The target was the antiterminator LoaP from Eubacteriales.

Target sequence: MWYVVQVRTGDELKIAERLQREVKTDDEEIFVPLYERRKCIRGENKKVTSTLFPGYIFFQTNDVEGMYRRLVKINAFTKILMTGDVYTPISSDEERFLRILMGDDFVVEQSVGVIEGDQVFVKYGPLCGLEGNIVKINRHKRIAIIRADFMGGSREIKVGLEIIDKKPAITEKQ

Starting minibinder: ESILERLARAKDPEEQEKLFRELLRRMAENGKESGRFFRLSNREYRLLRKAFRRNPELKRLFIRGFQEYKRRRRRQ

A model of the two together, with the target as the first chain:
């Protein structure tokens, strides 16, 4: 099952890297979901990544209590927010949604789509079939805001989306 | 050889869709018996992602099936 722990936003990758070295067993995974997009930097289109869920580290384990005990032992060095509910399970539906969205490396690749009128059609990438989850698109930043269920609630998250064509609505005569 | 491995080798879109609908049918049957739908291994997800890259219409079918399963389970 997948579980989450909360950390200070911005510390996710640093803390996860330390946990991967010092805490996880060979049967476990510790990861930080990311999304990628292309951004123009110094005149070049470069791939940049950002956290999909700021402030959260994910771990996959069959022994959450053992994992928790190991986290407690090093918490003075990692500064994880250790509350009474520090290990929060991800539902099977939420895990499945994220597995559809992310690749094997836990990264959501940038999708490519078109706009016709007020409709979005994703041609390829992780958002293919998920157009109904799109709340907002920022074309110049190549970001879509999508609605996703996370820890029993609805949350808006950012993912990469490039719109390669935009057309007005087509009105057919009867 | 599994349905997902056969999908990874299939080149014909009609064969791809036929194999994929059979996969969805088997996953739906397993969900009724276990109360859990779409439990796939990491390797099975990798094969599924490869199939989706080759034929995006399969991904739309998969997501539709997942959304239908969620809707039905909420009613139970």
């Amino acid at each position: 099952m997948w579980y989450v722990v909360q950390v200070r936003t911005g510390d996710e990758l640093k803390i996860a890297e330390r946990l991967q070295r010092e805490v996880k067993t060979d049967d476990e995974e510790i990861f930080v979901p990311l999304y990628e997009r292309r951004k123009c930097i110094r005149g070049e289109n470069k791939k940049v990544t950002s956290t999909l869920f700021p402030g959260y580290i994910f771990f996959q384990t069959n022994d959450v209590e053992g994992m928790y005990r190991r986290l407690v032992k090093i918490n003075a060095f990692t500064k994880i927010l250790m509350t009474g509910d520090v290990y929060t399970p991800i539902s099977s539906d939420e895990e499945r949604f994220l597995r559809i969205l992310m690749g094997d490396d836990f990264v959501v690749e940038q999708s490519v789509g078109v706009i016709e009128g007020d409709q979005v059609f994703v041609k390829y990438g992780p958002l293919c079939g998920l157009e109904g989850n799109i709340v907002k698109i920022n074309r110049h930043k190549r970001i879509a805001i999508i609605r996703a269920d996370f820890m029993g609630g609805s949350r808006e998250i950012k993912v990469g989306l490039e719109i390669i064509d935009k057309k007005p609505a087509i009105t057919e005569k009867q | 050889e599994s349905i997902l491995e056969r999908l990874a080798r299939a080149k014909d879109p009609e064969e791809q869709e036929k194999l994929f609908r059979e996969l969805l049918r088997r996953m739906a049957e397993n969900g009724k018996e276990s109360g859990r739908f779409f439990r796939l291994s990491n390797r099975e997800y990798r094969l599924l992602r490869k199939a989706f890259r080759r034929n995006p219409e399969l991904k739309r079918l998969f997501i539709r099936g997942f959304q239908e399963y969620k809707r039905r389970r909420r009613r139970q």

Every structure described here is a model, and every verdict on binding comes from computation rather than measurement.

## Variant 1: K70R+R73M

The binder with K70R+R73M was predicted to be a weaker hit than the starting design, which remained the incumbent. On the binder's helix 4, K70 had packed against target D93 and formed a salt bridge with D149, while R73 paired with D93. The variant could not be placed reliably. Methionine cannot form a salt bridge, but the two substitutions were not tested separately.

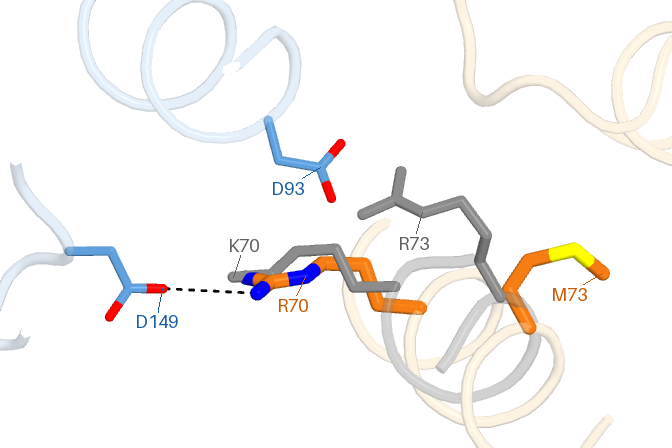
K70R+R73M beside target D93 and D149, with old side chains in gray, new ones in orange and target residues in blue. In every panel, a dashed line is a polar contact in that particular model; the text goes by what most predictions agree on, which may be fewer bonds.

## Variant 2: R60M

In the R60M variant, the modelled interaction was greatly weakened, leaving no dependable pose. Binder R60, on helix 4, had hydrogen-bonded to the backbone of target V122, rested against C128 and G129, and formed a salt bridge with E131. Methionine keeps a long chain but lacks both charge and hydrogen-bond donors, which probably made the difference.

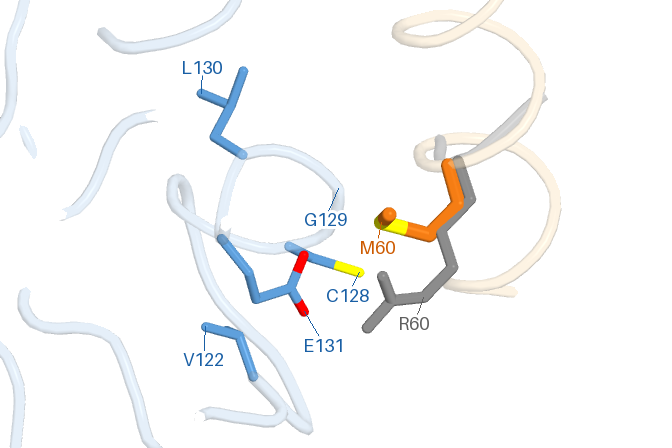
R60M overlaid on the earlier pose, with target V122, C128, G129, L130 and E131.

## Variant 3: K59S

K59S likely gave a poorer binder than the incumbent. K59, also on helix 4, had donated a hydrogen bond to the backbone of target P126, and with serine the binding mode became uncertain. Serine can donate such a bond too, but was presumably too short to reach.

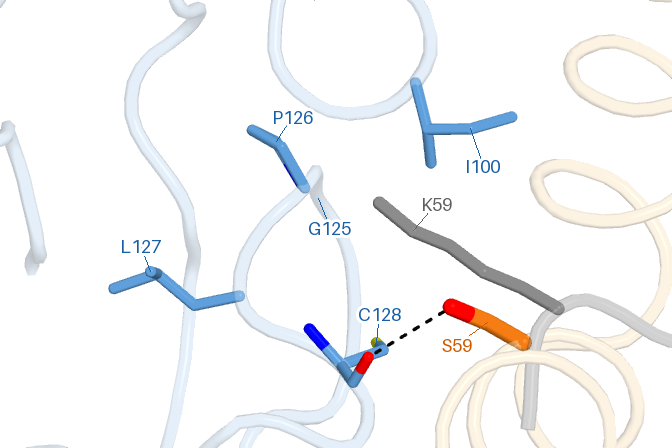
K59S with target I100 and G125 through C128.

## Variant 4: R39D+Y45F

R39D+Y45F won on predicted affinity and became the incumbent. In the binder's loop, R39 had only grazed target S92 and R96, and D39 made no lasting contact. On helix 3, Y45 had leaned on target R99 alone, whereas F45 covered R96, R99 and I100.

The pose shifted as well. Binder F37 moved its backbone hydrogen bond from target R96 to D93, and F38 gained both a backbone bond and packing with D93. Binder N42 lost its bond to R99, and R46 left D104. A wholly nonpolar ring may have suited I100 and the arginine stems, and removing R39 may have eased repulsion from R96, but this variant could not apportion the credit.

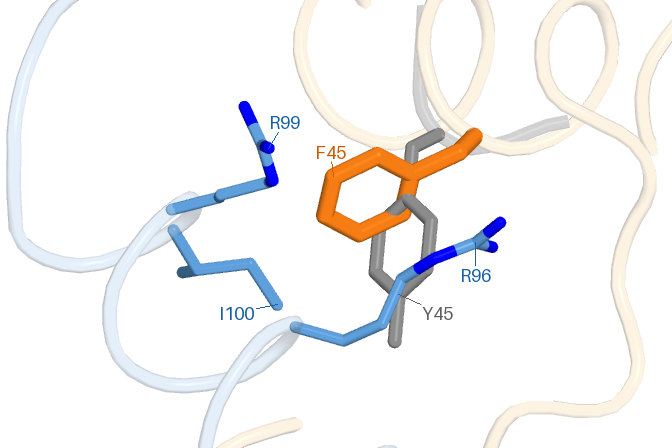
Y45F with target R96, R99 and I100, the old binder overlaid on the new pose.

## Variant 5: L40E

For L40E, the interface was predicted to bind far worse, and no convincing complex emerged. Binder L40, in the loop, had hydrogen-bonded to target R96 through its backbone. Glutamate has the same backbone and might even have attracted the arginine, so that contact did not explain the result. Perhaps the loop needed a nonpolar side chain here to hold its shape.

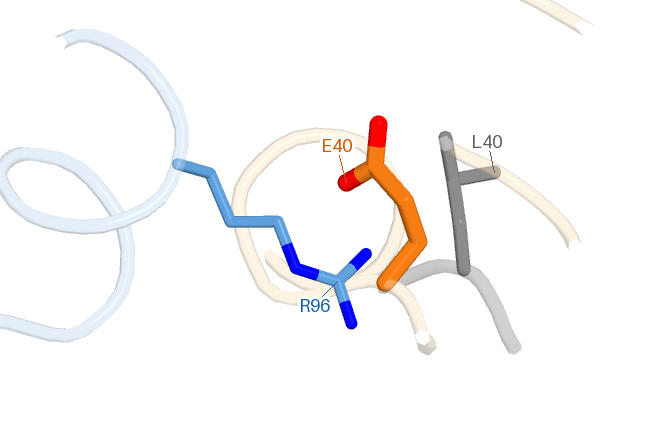
L40E overlaid on the earlier pose, with target R96.

## Variant 6: P56E+R60M

With P56E+R60M in the binder, expected affinity fell sharply and the pose was unresolved. P56, on helix 4, had made no persistent target contact, while R60 had held target V122, G129 and E131. R60M had already been very damaging alone, so losing the arginine was probably enough, and little could be concluded about P56E.

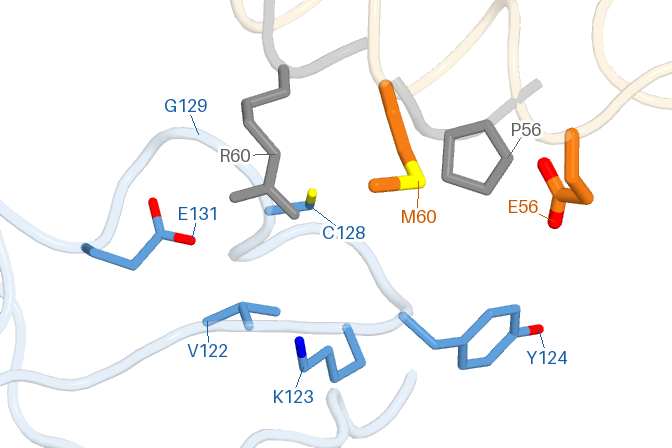
P56E+R60M with target V122, K123, Y124, C128, G129 and E131.

## Variant 7: F45A

The binder with F45A came out as a weaker predicted hit than the incumbent. Alanine still touched target I100 but gave up the ring's contacts with R96 and R99. Binder L48 and R49 picked up I100 and F38 reached F97, while I63 lost G129. The rearranged packing apparently could not replace a broad aromatic face.

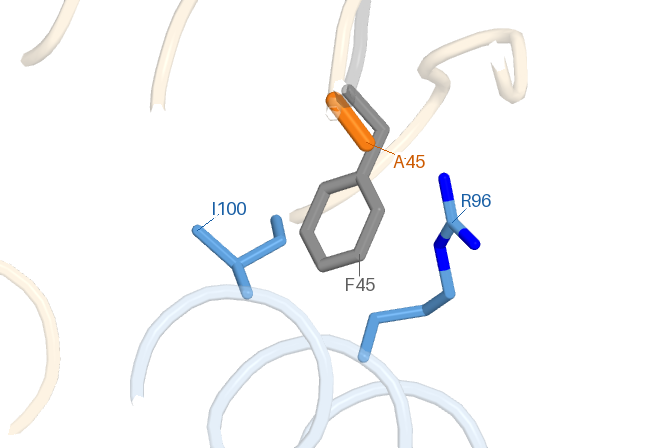
F45A with target R96 and I100, the old binder overlaid on the new pose.

## Variant 8: L40M

In the L40M variant, the computed interaction was strengthened, making it the new incumbent. M40 kept the backbone hydrogen bond to target R96, and over on helix 4, binder Q67 gained a hydrogen bond to target N133. Nothing at position 40 itself accounted for the gain. A flexible but still nonpolar side chain may have let the loop settle better, which would also fit the result with glutamate.

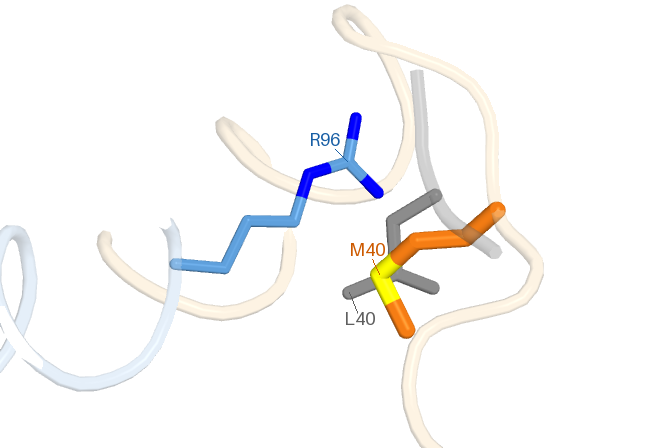
L40M beside target R96.

## Variant 9: F62W

F62W likely made a much poorer binder than the incumbent. F62, on helix 4, had sat against target I100, and with tryptophan the model found no trustworthy arrangement. Since both side chains are aromatic, size or shape was the probable obstacle: the larger indole may not have fitted between I100 and the binder's own helices.

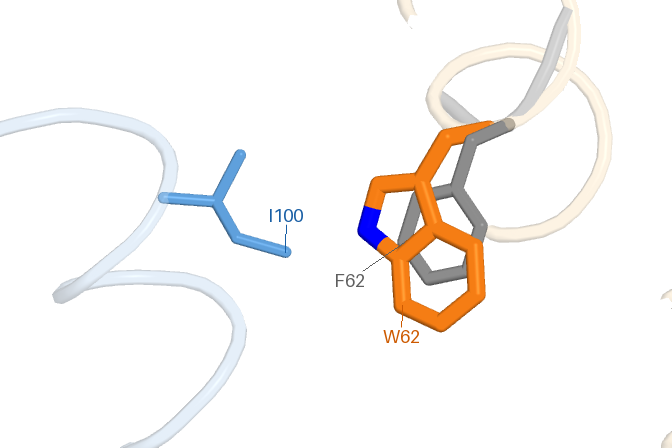
F62W overlaid on the earlier pose, with target I100.

## Variant 10: M40L+R49Q

Against the incumbent, M40L+R49Q lost heavily on predicted affinity. On helix 3, binder R49 had formed a salt bridge with target D104, whereas neutral Q49 bonded to the backbone of M102. The restored L40 no longer held R96. The pose moved, pulling binder F37 and F38 off D93, and although F38 gained a backbone bond to R96, binder R36 ended up against that like-charged residue. The drop exceeded the earlier gain from L40M, suggesting that the lost salt bridge contributed, though R49Q was never tested alone.

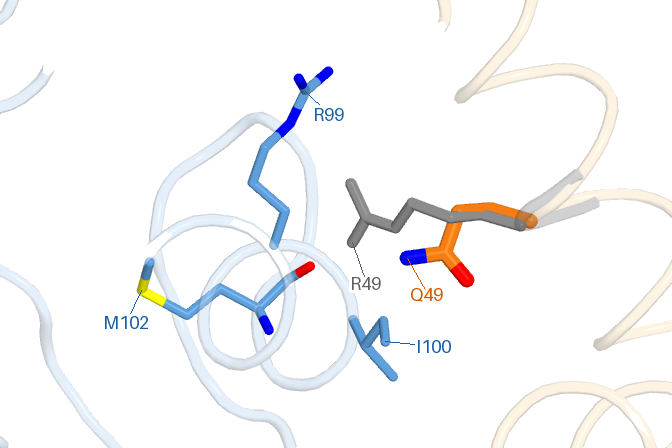
R49Q with target R99, I100 and M102, the old binder overlaid on the new pose.

## Variant 11: F38V

For F38V, the modelled interface bound much worse and had no well-defined pose. Binder F38 had lain across target D93, R96 and I100, with its backbone hydrogen-bonded to D93. Valine is hydrophobic too, but short and branched, so it probably could not span that surface and anchor the loop.

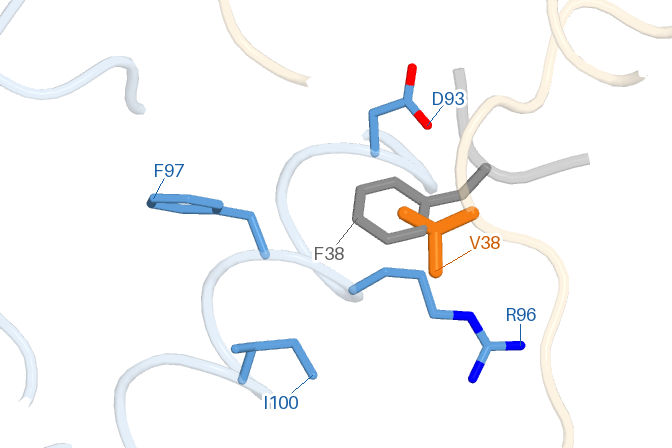
F38V with target D93, R96, F97 and I100.

## Variant 12: Q67L

When the binder carried Q67L, its expected affinity held steady, and the incumbent was kept. Leucine retained the packing against target L130 but could not make the hydrogen bond to N133. Either that bond was worth little, as is common when water competes, or the more hydrophobic side chain offset its loss.

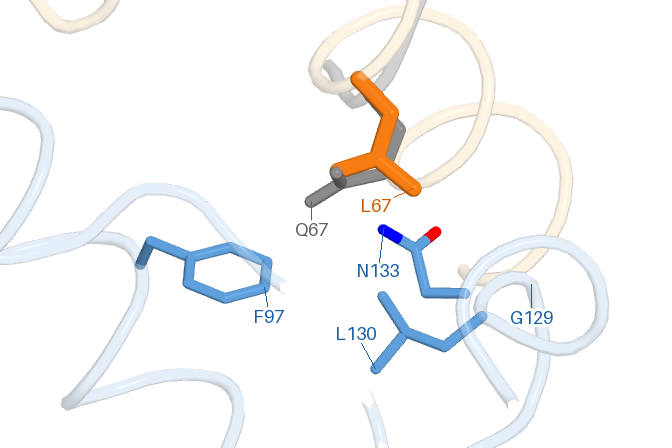
Q67L with target F97, G129, L130 and N133.

## Variant 13: K50E

The binder with K50E was a stronger predicted hit and took over as incumbent. Neither lysine nor glutamate at this helix 3 position touched the target consistently, so the contacts offered no explanation. The binder was rich in lysine and arginine, and reversing one charge might have reduced repulsion within it or improved long-range electrostatics.

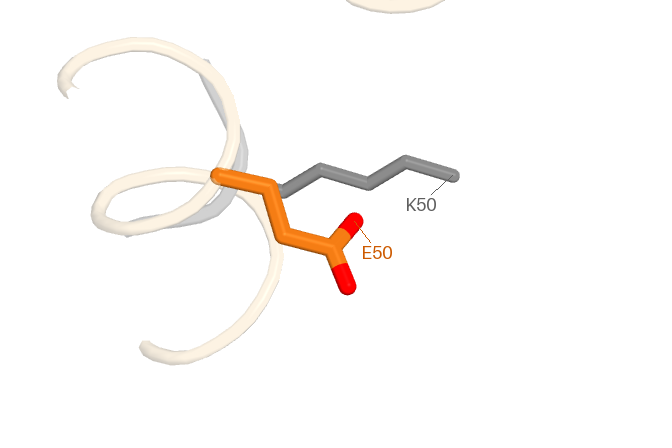
K50E, with no target residue near enough to be drawn.

## Variant 14: K70H

In the K70H variant, the predicted interaction was weakened. K70 had packed and paired with target D149, while the shorter, mostly neutral histidine packed and hydrogen-bonded with D93 instead. Further along helix 4, binder R64 lost G129 and its salt bridge with E131, and Q67 lost L130. The lysine's reach and charge seemed to help keep this helix seated.

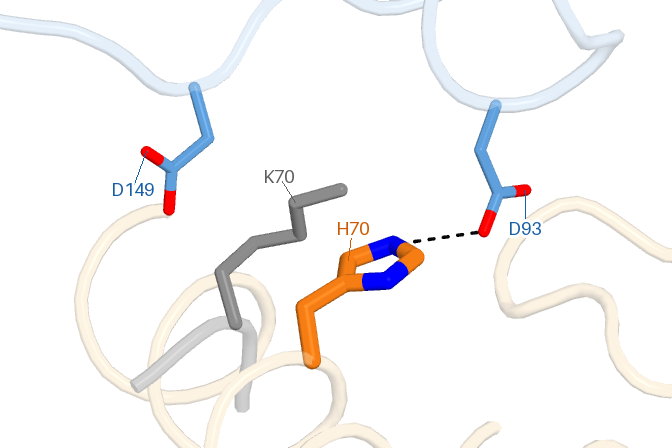
K70H with target D93 and D149.

## Variant 15: R36Y+F38H

R36Y+F38H likely yielded a far poorer binder than the incumbent. In the binder's loop, R36 had only skimmed target S92 and D93, and Y36 gained a backbone hydrogen bond to D93. H38, however, kept none of the phenylalanine's contacts, and binder F37 moved onto D93, R96 and I100. R64 also lost its salt bridge with target E131, and K70 its packing on D149. Given F38V, the smaller, more polar ring at 38 was the main suspect, although R36Y could not be cleared.

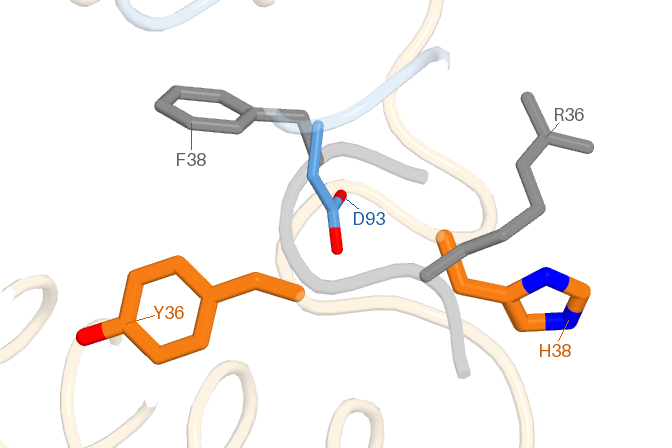
R36Y+F38H with target D93, the old binder overlaid on the new pose.

## Variant 16: I63V+Q67V

I63V+Q67V tied with the incumbent on computed affinity and was not carried forward. On helix 4, V63 touched target F97, G129 and L130 just as isoleucine had, while V67 scarcely reached L130 and N133. Binder F38 added a contact with F97, and K70 lost its packing on D149. A smaller aliphatic residue seemed sufficient at 63, and the glutamine again looked dispensable.

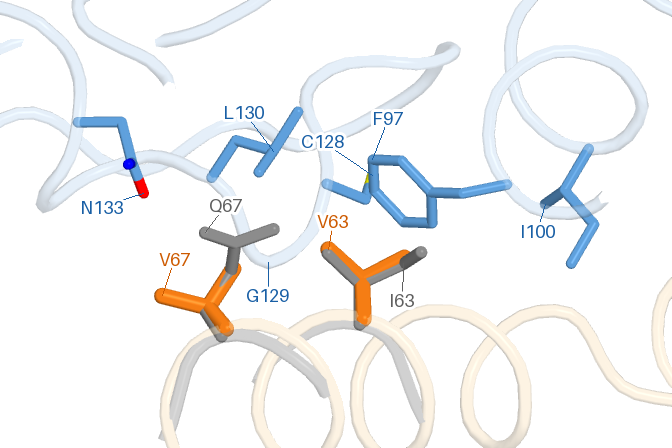
I63V+Q67V with target F97, I100, C128, G129, L130 and N133.

## Variant 17: L4V+F66Y

For L4V+F66Y, the interface was predicted to bind no differently, so the incumbent stayed. Binder position 4, on helix 1, had no stable target contact with either residue. On helix 4, Y66 rested against target F97 as F66 had, suggesting that the ring did the work and the hydroxyl was simply accommodated.

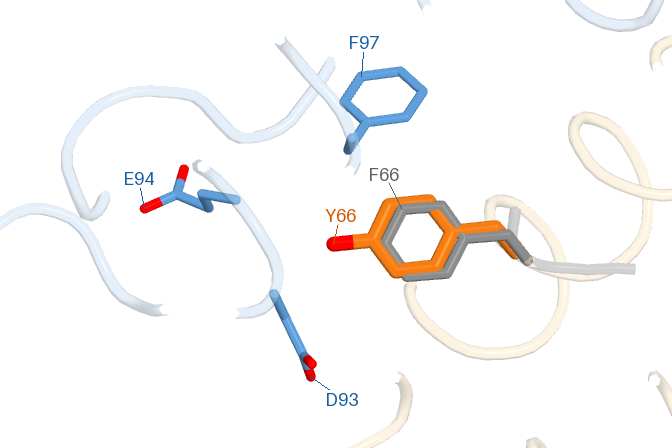
F66Y with target D93, E94 and F97.

## Variant 18: F45Y

With F45Y in the binder, expected affinity fell. Tyrosine kept target R96 and I100 and hydrogen-bonded to the R96 backbone, but lost R99. Binder F38 and K59 gained contacts, while Q67 lost its bond to N133 and K70 its packing on D149. Satisfying the hydroxyl may have pulled the ring out of its best position. This isolated reversal favored phenylalanine at 45, while leaving the contribution of R39D unknown.

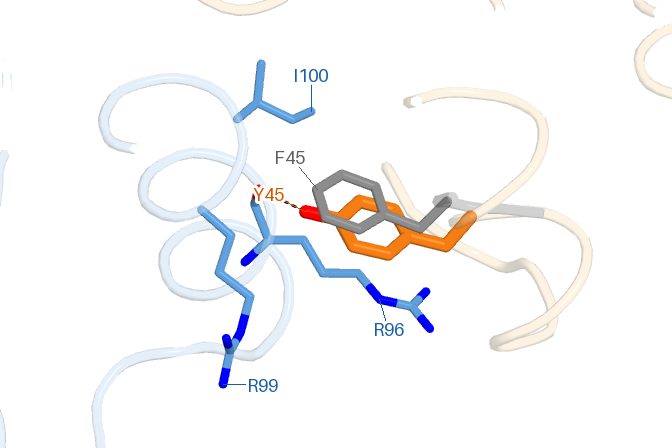
F45Y with target R96, R99 and I100.

The best design overall was variant 13, which carried R39D+L40M+Y45F+K50E. It was predicted to bind far better than the starting design, with a confidently modelled interface.

Final sequence: ESILERLARAKDPEEQEKLFRELLRRMAENGKESGRFFDMSNREFRLLREAFRRNPELKRLFIRGFQEYKRRRRRQ

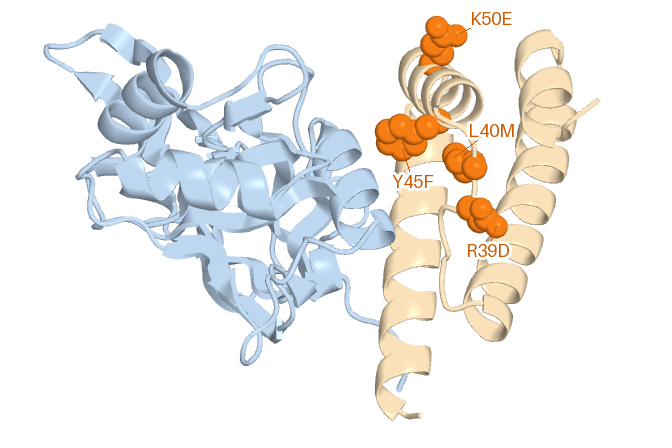
The final complex, with the target in pale blue, the binder in pale orange and the side chains that differ from the start as orange spheres.

The predictions favored a binder that covered the target helix bearing D93, R96, F97, R99 and I100 with nonpolar rings. Phenylalanine was preferred at binder positions 38, 45 and 62, and it paid to avoid shrinking 38 or 45, adding a hydroxyl at 45 or enlarging 62. The binder's loop gripped D93 and R96 through its backbone, and did best with methionine at 40 and worst with glutamate.

Around that patch, the models favored long basic side chains on the binder: R60 for target E131 and the V122 backbone, K70 for D149, probably R49 for D104 and, in the starting design, K59 for the P126 backbone. Positive charge was not favored everywhere, since glutamate beat lysine at 50, away from the contacts. The most forgiving interface positions were 63, which took isoleucine or valine, 66, which took phenylalanine or tyrosine, and 67, which needed no hydrogen bond.